# Side-chain replacements in a minibinder against UPF0102 protein DCY06_09230

The target is UPF0102 protein DCY06_09230.

Target sequence: MKSPVNLKPKCVYKNRLGKSGEIIAMNYLKESGLKFLKANYRFQRAEIDLIFEDVSNKTLIFAEVKTRKNKNFGEPEESVTPFKMENIRKAALGFIFENELYSAHDLRIDIVSILFTDGIPDINHIKNAF

Starting binder sequence: QMVASSSDELLPDNTLVVIVTASRSDGSVFKLIAERKFDTKKGKFEPPKLKTKGTGTNDALFEFADYFDKVYNSSVAAAKKELRRRERRAQ

Predicted structure:
């Protein structure tokens, strides 16, 4: 007898799980030596979860946080939909053009994928995902 | 209202270069250069590097970003096709 998978309806919101994941990703990136700049940046209808700077390389790092539970099968950790990719790029461009201090910085878009297994987070940091 | 132009080129060393510029009657001006080198040993593109310059209204910037995204995706797709052709000739 298989243990029941506690599947929620298709209207399940990721806000609470995603918010916990963003905090975990933020701390992970800070401990990696990156300088935190902004969370939840919005540019019109485009949005990015976290913005960091690698000061040593003059690089802005725009990190999208993906949070999954152990039972979410079928979505690869690395994949981002084309629409989400456009969203991330638009938000990144908005930030850079609004903040001339960083106009000479390189841009890097990362995915921080967090898989919760029985409440324990497993972090996979995918650098230069776009 | 926006006047935009783009160019792309897959250089002989398999580096994709995409340049997009735009201006609007409101004085907005934008330029973006994207470079992406293809690693022939791994058979895939290295992560892109982007350089940006310009100023304008938020509406103009959003329109520019949308235009860039379409050009960039098209350029990458075309570059992948050309890379396959170069690989066939090298065999």

All structures and effects on binding described here are computational predictions, not laboratory measurements.

## p.Phe62Gly

The p.Phe62Gly mutant, altered in the binder's first helix, ranks higher than the starting design and becomes the parent. Phe62 lies against target Phe43, Gln44 and Lys90, which glycine hardly reaches. Elsewhere, binder Pro48 gains a backbone hydrogen bond with target Leu107, while binder Leu32 and Leu61 lose touch with target Leu93 and Gly94, respectively. Glycine usually destabilizes a helix, so the benefit may come from removing a ring that crowds the interface.

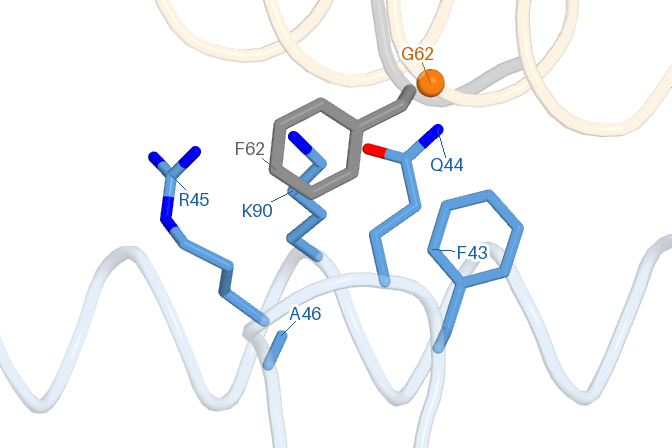
Site of p.Phe62Gly, with the old side chain in gray, the new residue in orange, and target Phe43, Gln44, Arg45, Ala46 and Lys90 in blue. The close-ups each come from a single predicted structure, whose polar contacts are dashed; the discussion ignores those that don't recur across predictions.

## p.Asn58Arg

The replacement p.Asn58Arg, in the same helix, leaves the ranking essentially unchanged, and the parent is kept. Asn58 hydrogen-bonds to target Gln44 through both backbone and side chain. Arginine instead rests against target Phe43 and forms a salt bridge with target Glu98, apparently an even exchange.

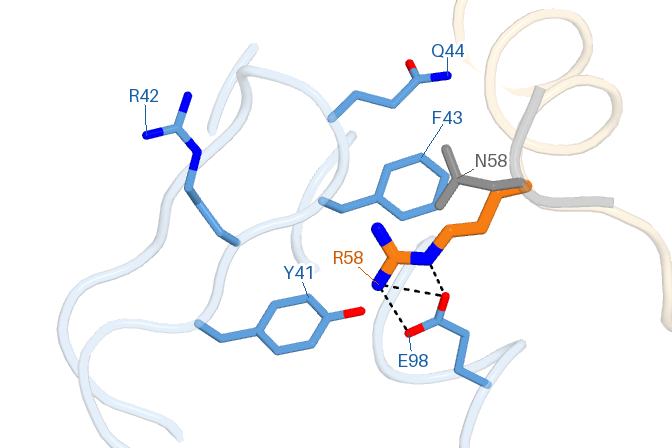
Site of p.Asn58Arg, with target Phe43, Gln44 and Glu98.

## p.Asn58Tyr

With p.Asn58Tyr, the design is predicted to bind worse and is set aside. Tyrosine contacts target Phe43 and Gln44 and hydrogen-bonds to the latter's backbone. Although binder Lys51 gains a salt bridge with target Asp106, binder Pro47 and Pro48 lose their contacts with target Arg108 and Leu107, including the backbone bond. The rigid ring may shift the binder in a way that flexible arginine does not.

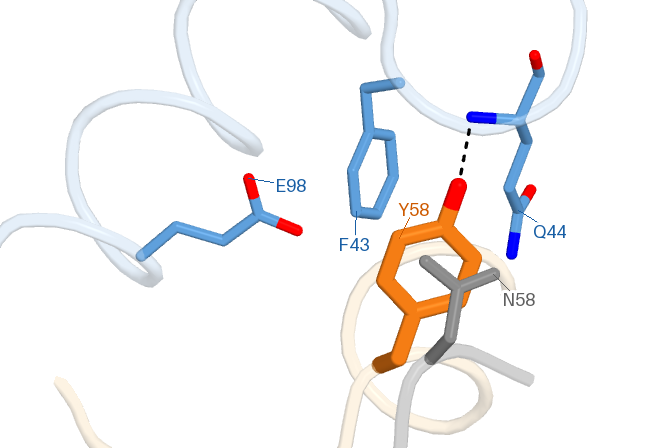
Site of p.Asn58Tyr, with target Phe43, Gln44 and Glu98.

## p.Tyr72Asn

Farther along the helix, p.Tyr72Asn is inferior to the parent by the score and is dropped. Tyr72 only grazes target Arg89, and asparagine makes no persistent contact. The binder's links to target Leu107 and Arg108 again disappear, suggesting that a large side chain here indirectly helps to position the binder.

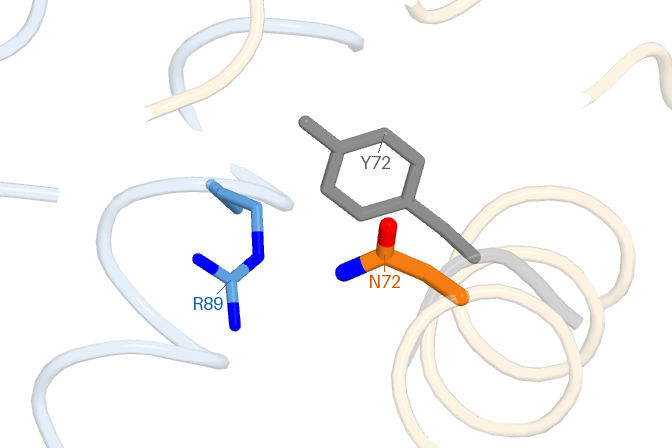
Site of p.Tyr72Asn, with target Arg89.

## p.Asp59Leu

The helix replacement p.Asp59Leu is predicted to weaken binding greatly and is not retained. Asp59 has only marginal contact with target Gln44, yet the mutant cannot be placed reliably on the target. The contacts do not explain this; one possibility is that aspartate stabilizes the first turn of the helix.

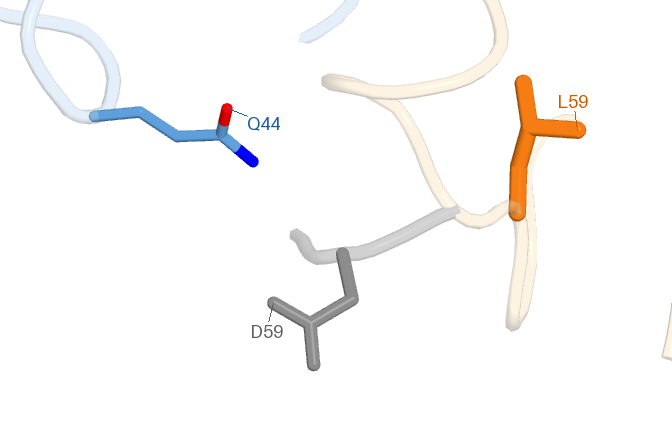
The p.Asp59Leu mutant superposed on the parent's pose, with target Gln44.

## p.Asp69Asn

The p.Asp69Asn mutant is predicted to bind far better and becomes the parent. Asp69, on the helix, forms a salt bridge with target Arg89 but sits near the negative charge of target Glu86. Asparagine hydrogen-bonds to both that arginine and the glutamate's backbone. Binder Asn73 also gains a hydrogen bond to target Glu86, and binder Leu32 again meets target Leu93. The neutral amide probably relieves repulsion while preserving polar contact.

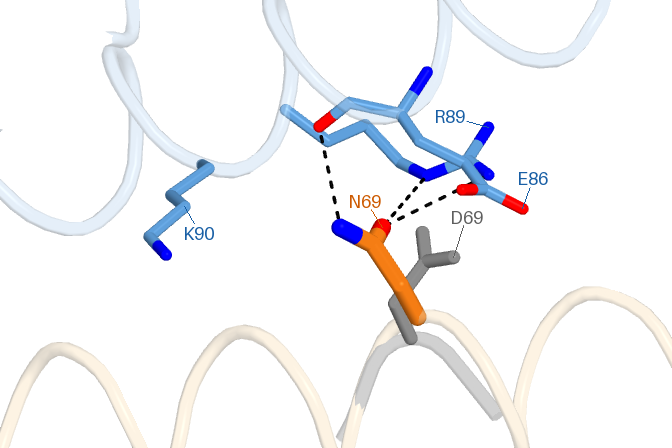
Site of p.Asp69Asn, with target Glu86, Arg89 and Lys90.

## p.Gly62Val

Introducing p.Gly62Val gives a mutant that ranks lower, so glycine stays. Valine restores contact with target Phe43 and Gln44, but backbone hydrogen bonds from binder Pro48 to target Leu107 and from binder Asn58 to target Gln44 are lost. Binder Phe68 also leaves target Leu93. Since phenylalanine and valine both trail glycine, bulk here seems to keep the helix from settling against the target.

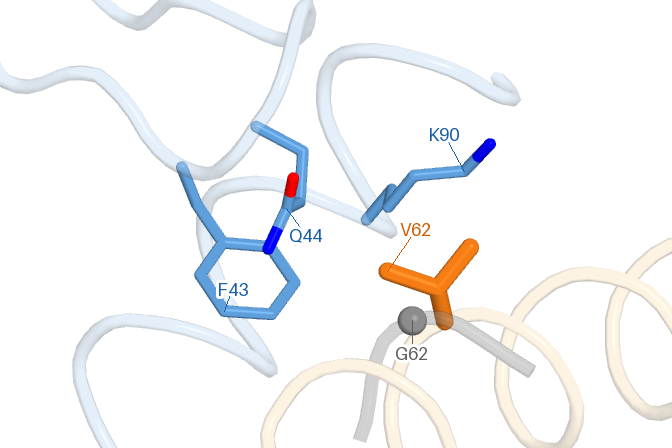
Site of p.Gly62Val, with target Phe43, Gln44 and Lys90.

## p.Leu32Lys

In the binder's third strand, p.Leu32Lys is far inferior by the score and is discarded. Leu32 makes a hydrophobic contact with target Leu93, whereas the mutant has no dependable predicted binding position. The p.Phe62Gly mutant improves despite losing this contact, so the likelier problem is a charge introduced into nonpolar surroundings.

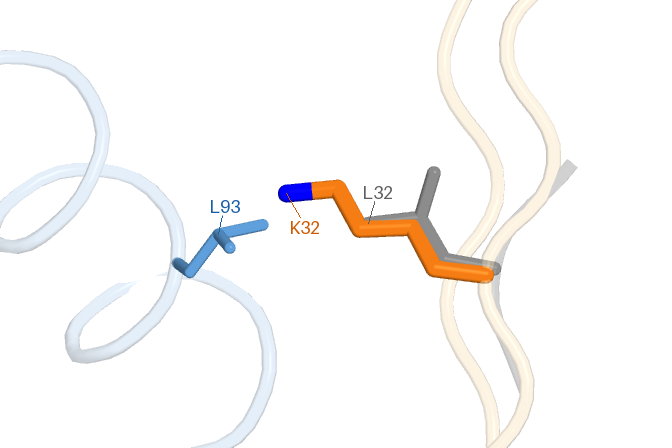
The p.Leu32Lys mutant superposed on the parent's pose, with target Leu93.

## p.Asn69Lys

The p.Asn69Lys mutant ranks far lower, and the parent stands. Asn69 hydrogen-bonds to target Glu86 and Arg89; with lysine, the arrangement of the complex becomes uncertain. Lysine could in principle pair with the glutamate, but it is long and may be repelled by target Arg89 and Lys90. Taken with aspartate, this suggests that the mixed charges here suit a compact, neutral partner.

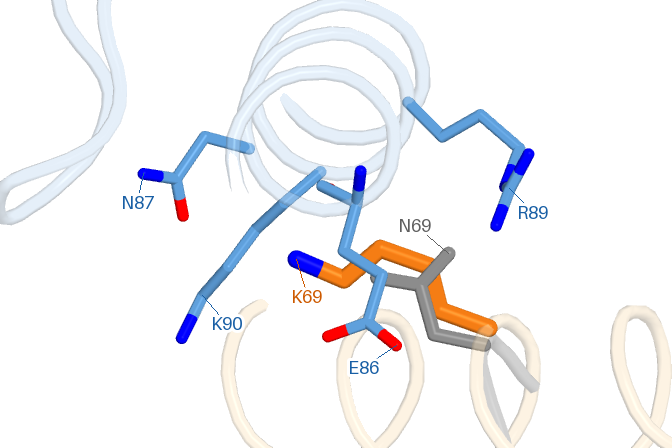
The p.Asn69Lys mutant superposed on the parent's pose, with target Glu86, Asn87, Arg89 and Lys90.

## p.Pro48Met

In the fifth strand, p.Pro48Met is predicted to strengthen binding greatly and is carried forward. Both residues make a main-chain hydrogen bond with target Leu107, so the local contact does not explain the gain. Elsewhere, binder Arg36 acquires a hydrogen bond to target Asn128, and binder Ala65 and Asp66 settle against target Leu93 and Lys90, respectively. Removing proline's backbone constraint may allow a more regular strand and a closer overall fit.

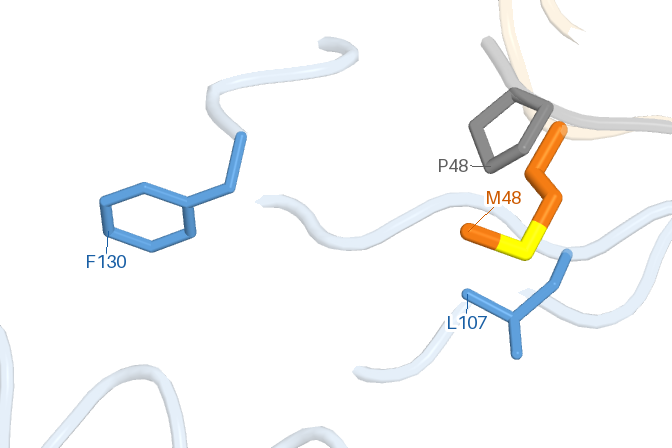
Site of p.Pro48Met, with target Leu107 and Phe130.

## p.Asn73Asp

The helix mutant p.Asn73Asp ranks about level with the new parent and is not adopted. Asn73 hydrogen-bonds to target Glu86 and Arg89. Aspartate forms a salt bridge with the arginine but brings negative charge near the glutamate, and these effects may cancel. The preference for an amide at binder position 69 thus does not extend to the next turn.

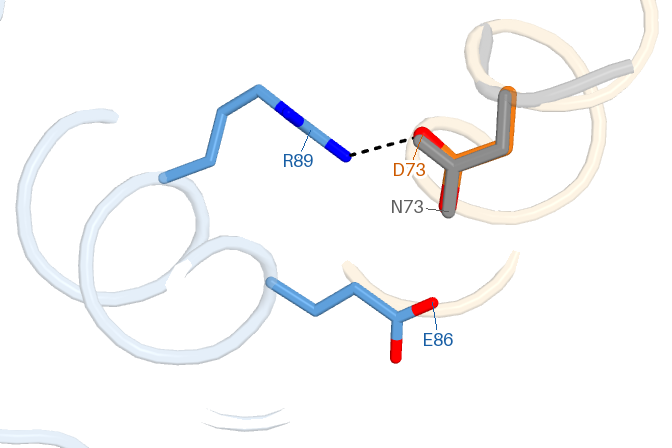
Site of p.Asn73Asp, with target Glu86 and Arg89.

## p.Pro47Ser

The loop replacement p.Pro47Ser makes little difference to predicted binding, and proline remains. Pro47 touches target Arg108 and Asn128, while serine keeps only the former contact. The ring and its additional contact appear dispensable.

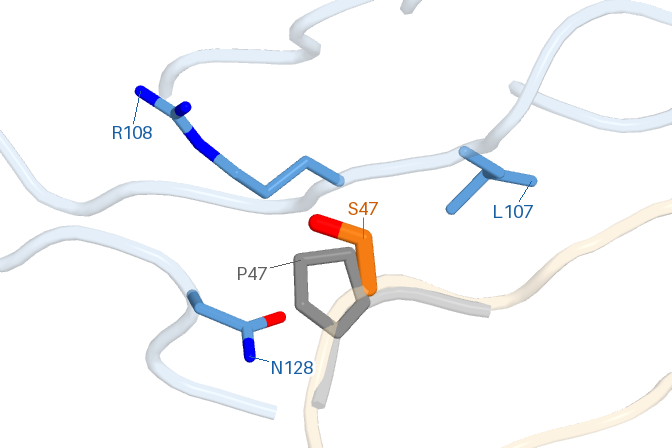
Site of p.Pro47Ser, with target Leu107, Arg108 and Asn128.

## p.Asp66Glu

With p.Asp66Glu, the design is comparable by the score, leaving the parent in place. Either acid extends from the helix to lie against target Lys90 and form a salt bridge with it. The flexible lysine presumably accommodates the extra methylene group.

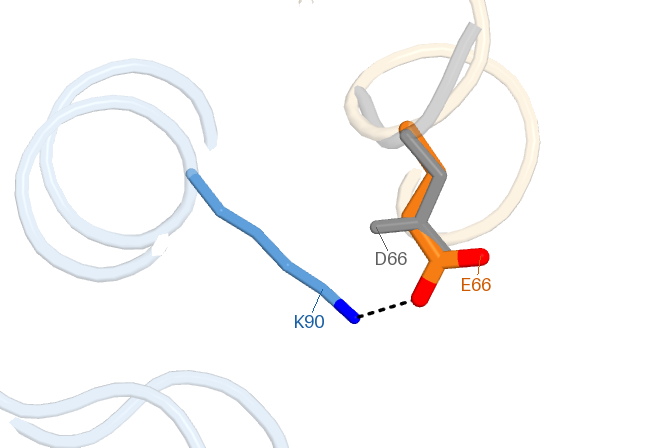
Site of p.Asp66Glu, with target Lys90.

## p.Gly54Met

The p.Gly54Met mutant ranks alongside the parent and is not taken further. Gly54, in a loop, scarcely reaches target Phe97, whereas methionine covers target Ile96 and Phe97. However, binder Thr52 loses contact with both, and binder Phe30 with the latter. Methionine seems to substitute for existing hydrophobic contacts without adding much.

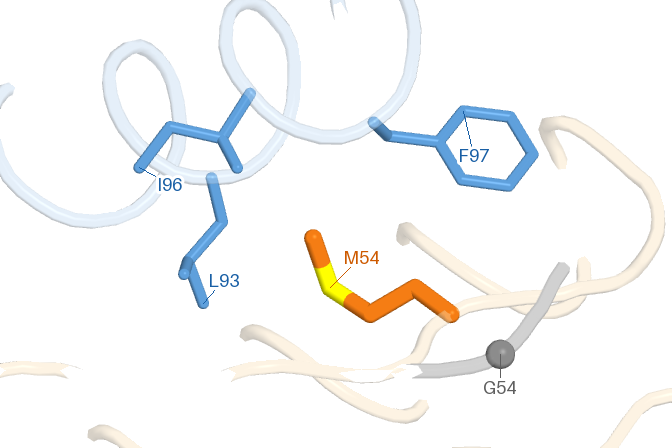
Site of p.Gly54Met, with target Leu93, Ile96 and Phe97.

## p.Leu61Phe

On the helix, p.Leu61Phe is roughly neutral for predicted binding, so leucine is retained. Leu61 contacts target Phe43 and Phe97, and phenylalanine additionally reaches target Leu93 and Gly94. Binder Thr52 meanwhile loses its contacts with target Ile96 and Phe97 and a hydrogen bond to the backbone of target Ser103, which may offset the gains.

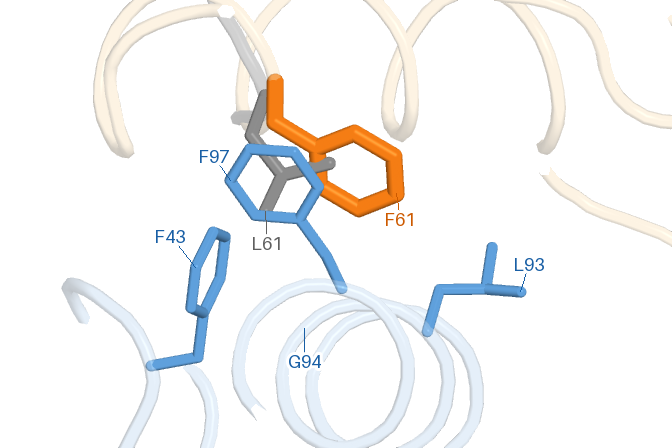
Site of p.Leu61Phe, with target Phe43, Leu93, Gly94 and Phe97.

## p.Tyr72Trp

The replacement p.Tyr72Trp has no clear effect on rank, and the parent is unchanged. Tyr72 now lies against target Arg89, which tryptophan only brushes. Given the earlier result with asparagine, a large aromatic residue may matter more here than close contact with the arginine.

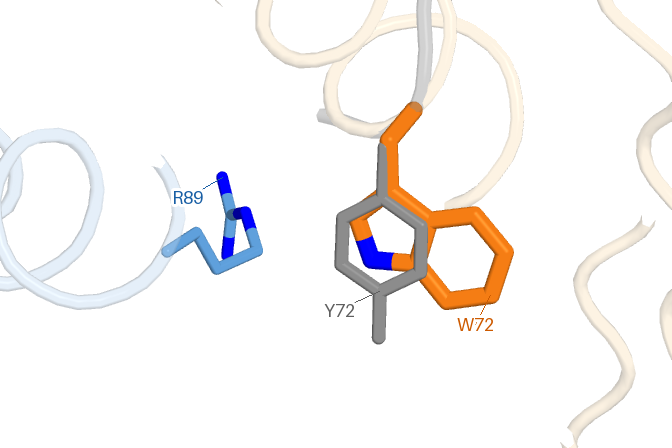
Site of p.Tyr72Trp, with target Arg89.

## p.Pro48Met/p.Phe62Gly/p.Asp69Asn

The best design carries p.Pro48Met/p.Phe62Gly/p.Asp69Asn. It ranks far higher than the starting design, and its interface is predicted with confidence.

Final binder sequence: QMVASSSDELLPDNTLVVIVTASRSDGSVFKLIAERKFDTKKGKFEPMKLKTKGTGTNDALGEFADYFNKVYNSSVAAAKKELRRRERRAQ

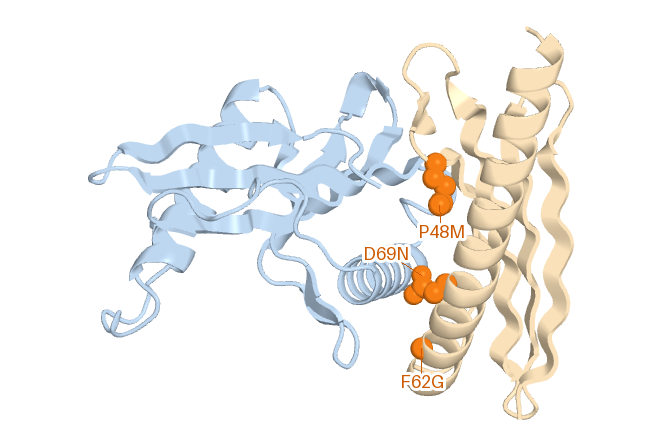
The whole final complex, with the target in pale blue, the binder in pale orange and side chains that differ from the start as orange spheres.

The predictions favor a binder that covers the target's hydrophobic patch with nonpolar side chains: binder Phe30, Leu61 and Phe64 meet target Phe97, and binder Leu32, Ala65 and Phe68 meet target Leu93. Alongside, binder Met48 and Thr52 make backbone bonds to target Leu107 and Ser103, with methionine strongly preferred to proline at position 48. On the binder's helix, they favor glycine at 62, a neutral amide at 69 facing target Glu86 and Arg89, and an aromatic residue at 72. Either acid at 66 serves opposite target Lys90.

The predictions disfavor bulk at binder position 62, lysine at 32, either charge tested at 69, tyrosine at 58 and leucine in place of Asp59. Larger hydrophobic residues at 54 and 61 bring no computed benefit, apparently because they displace contacts the binder already makes.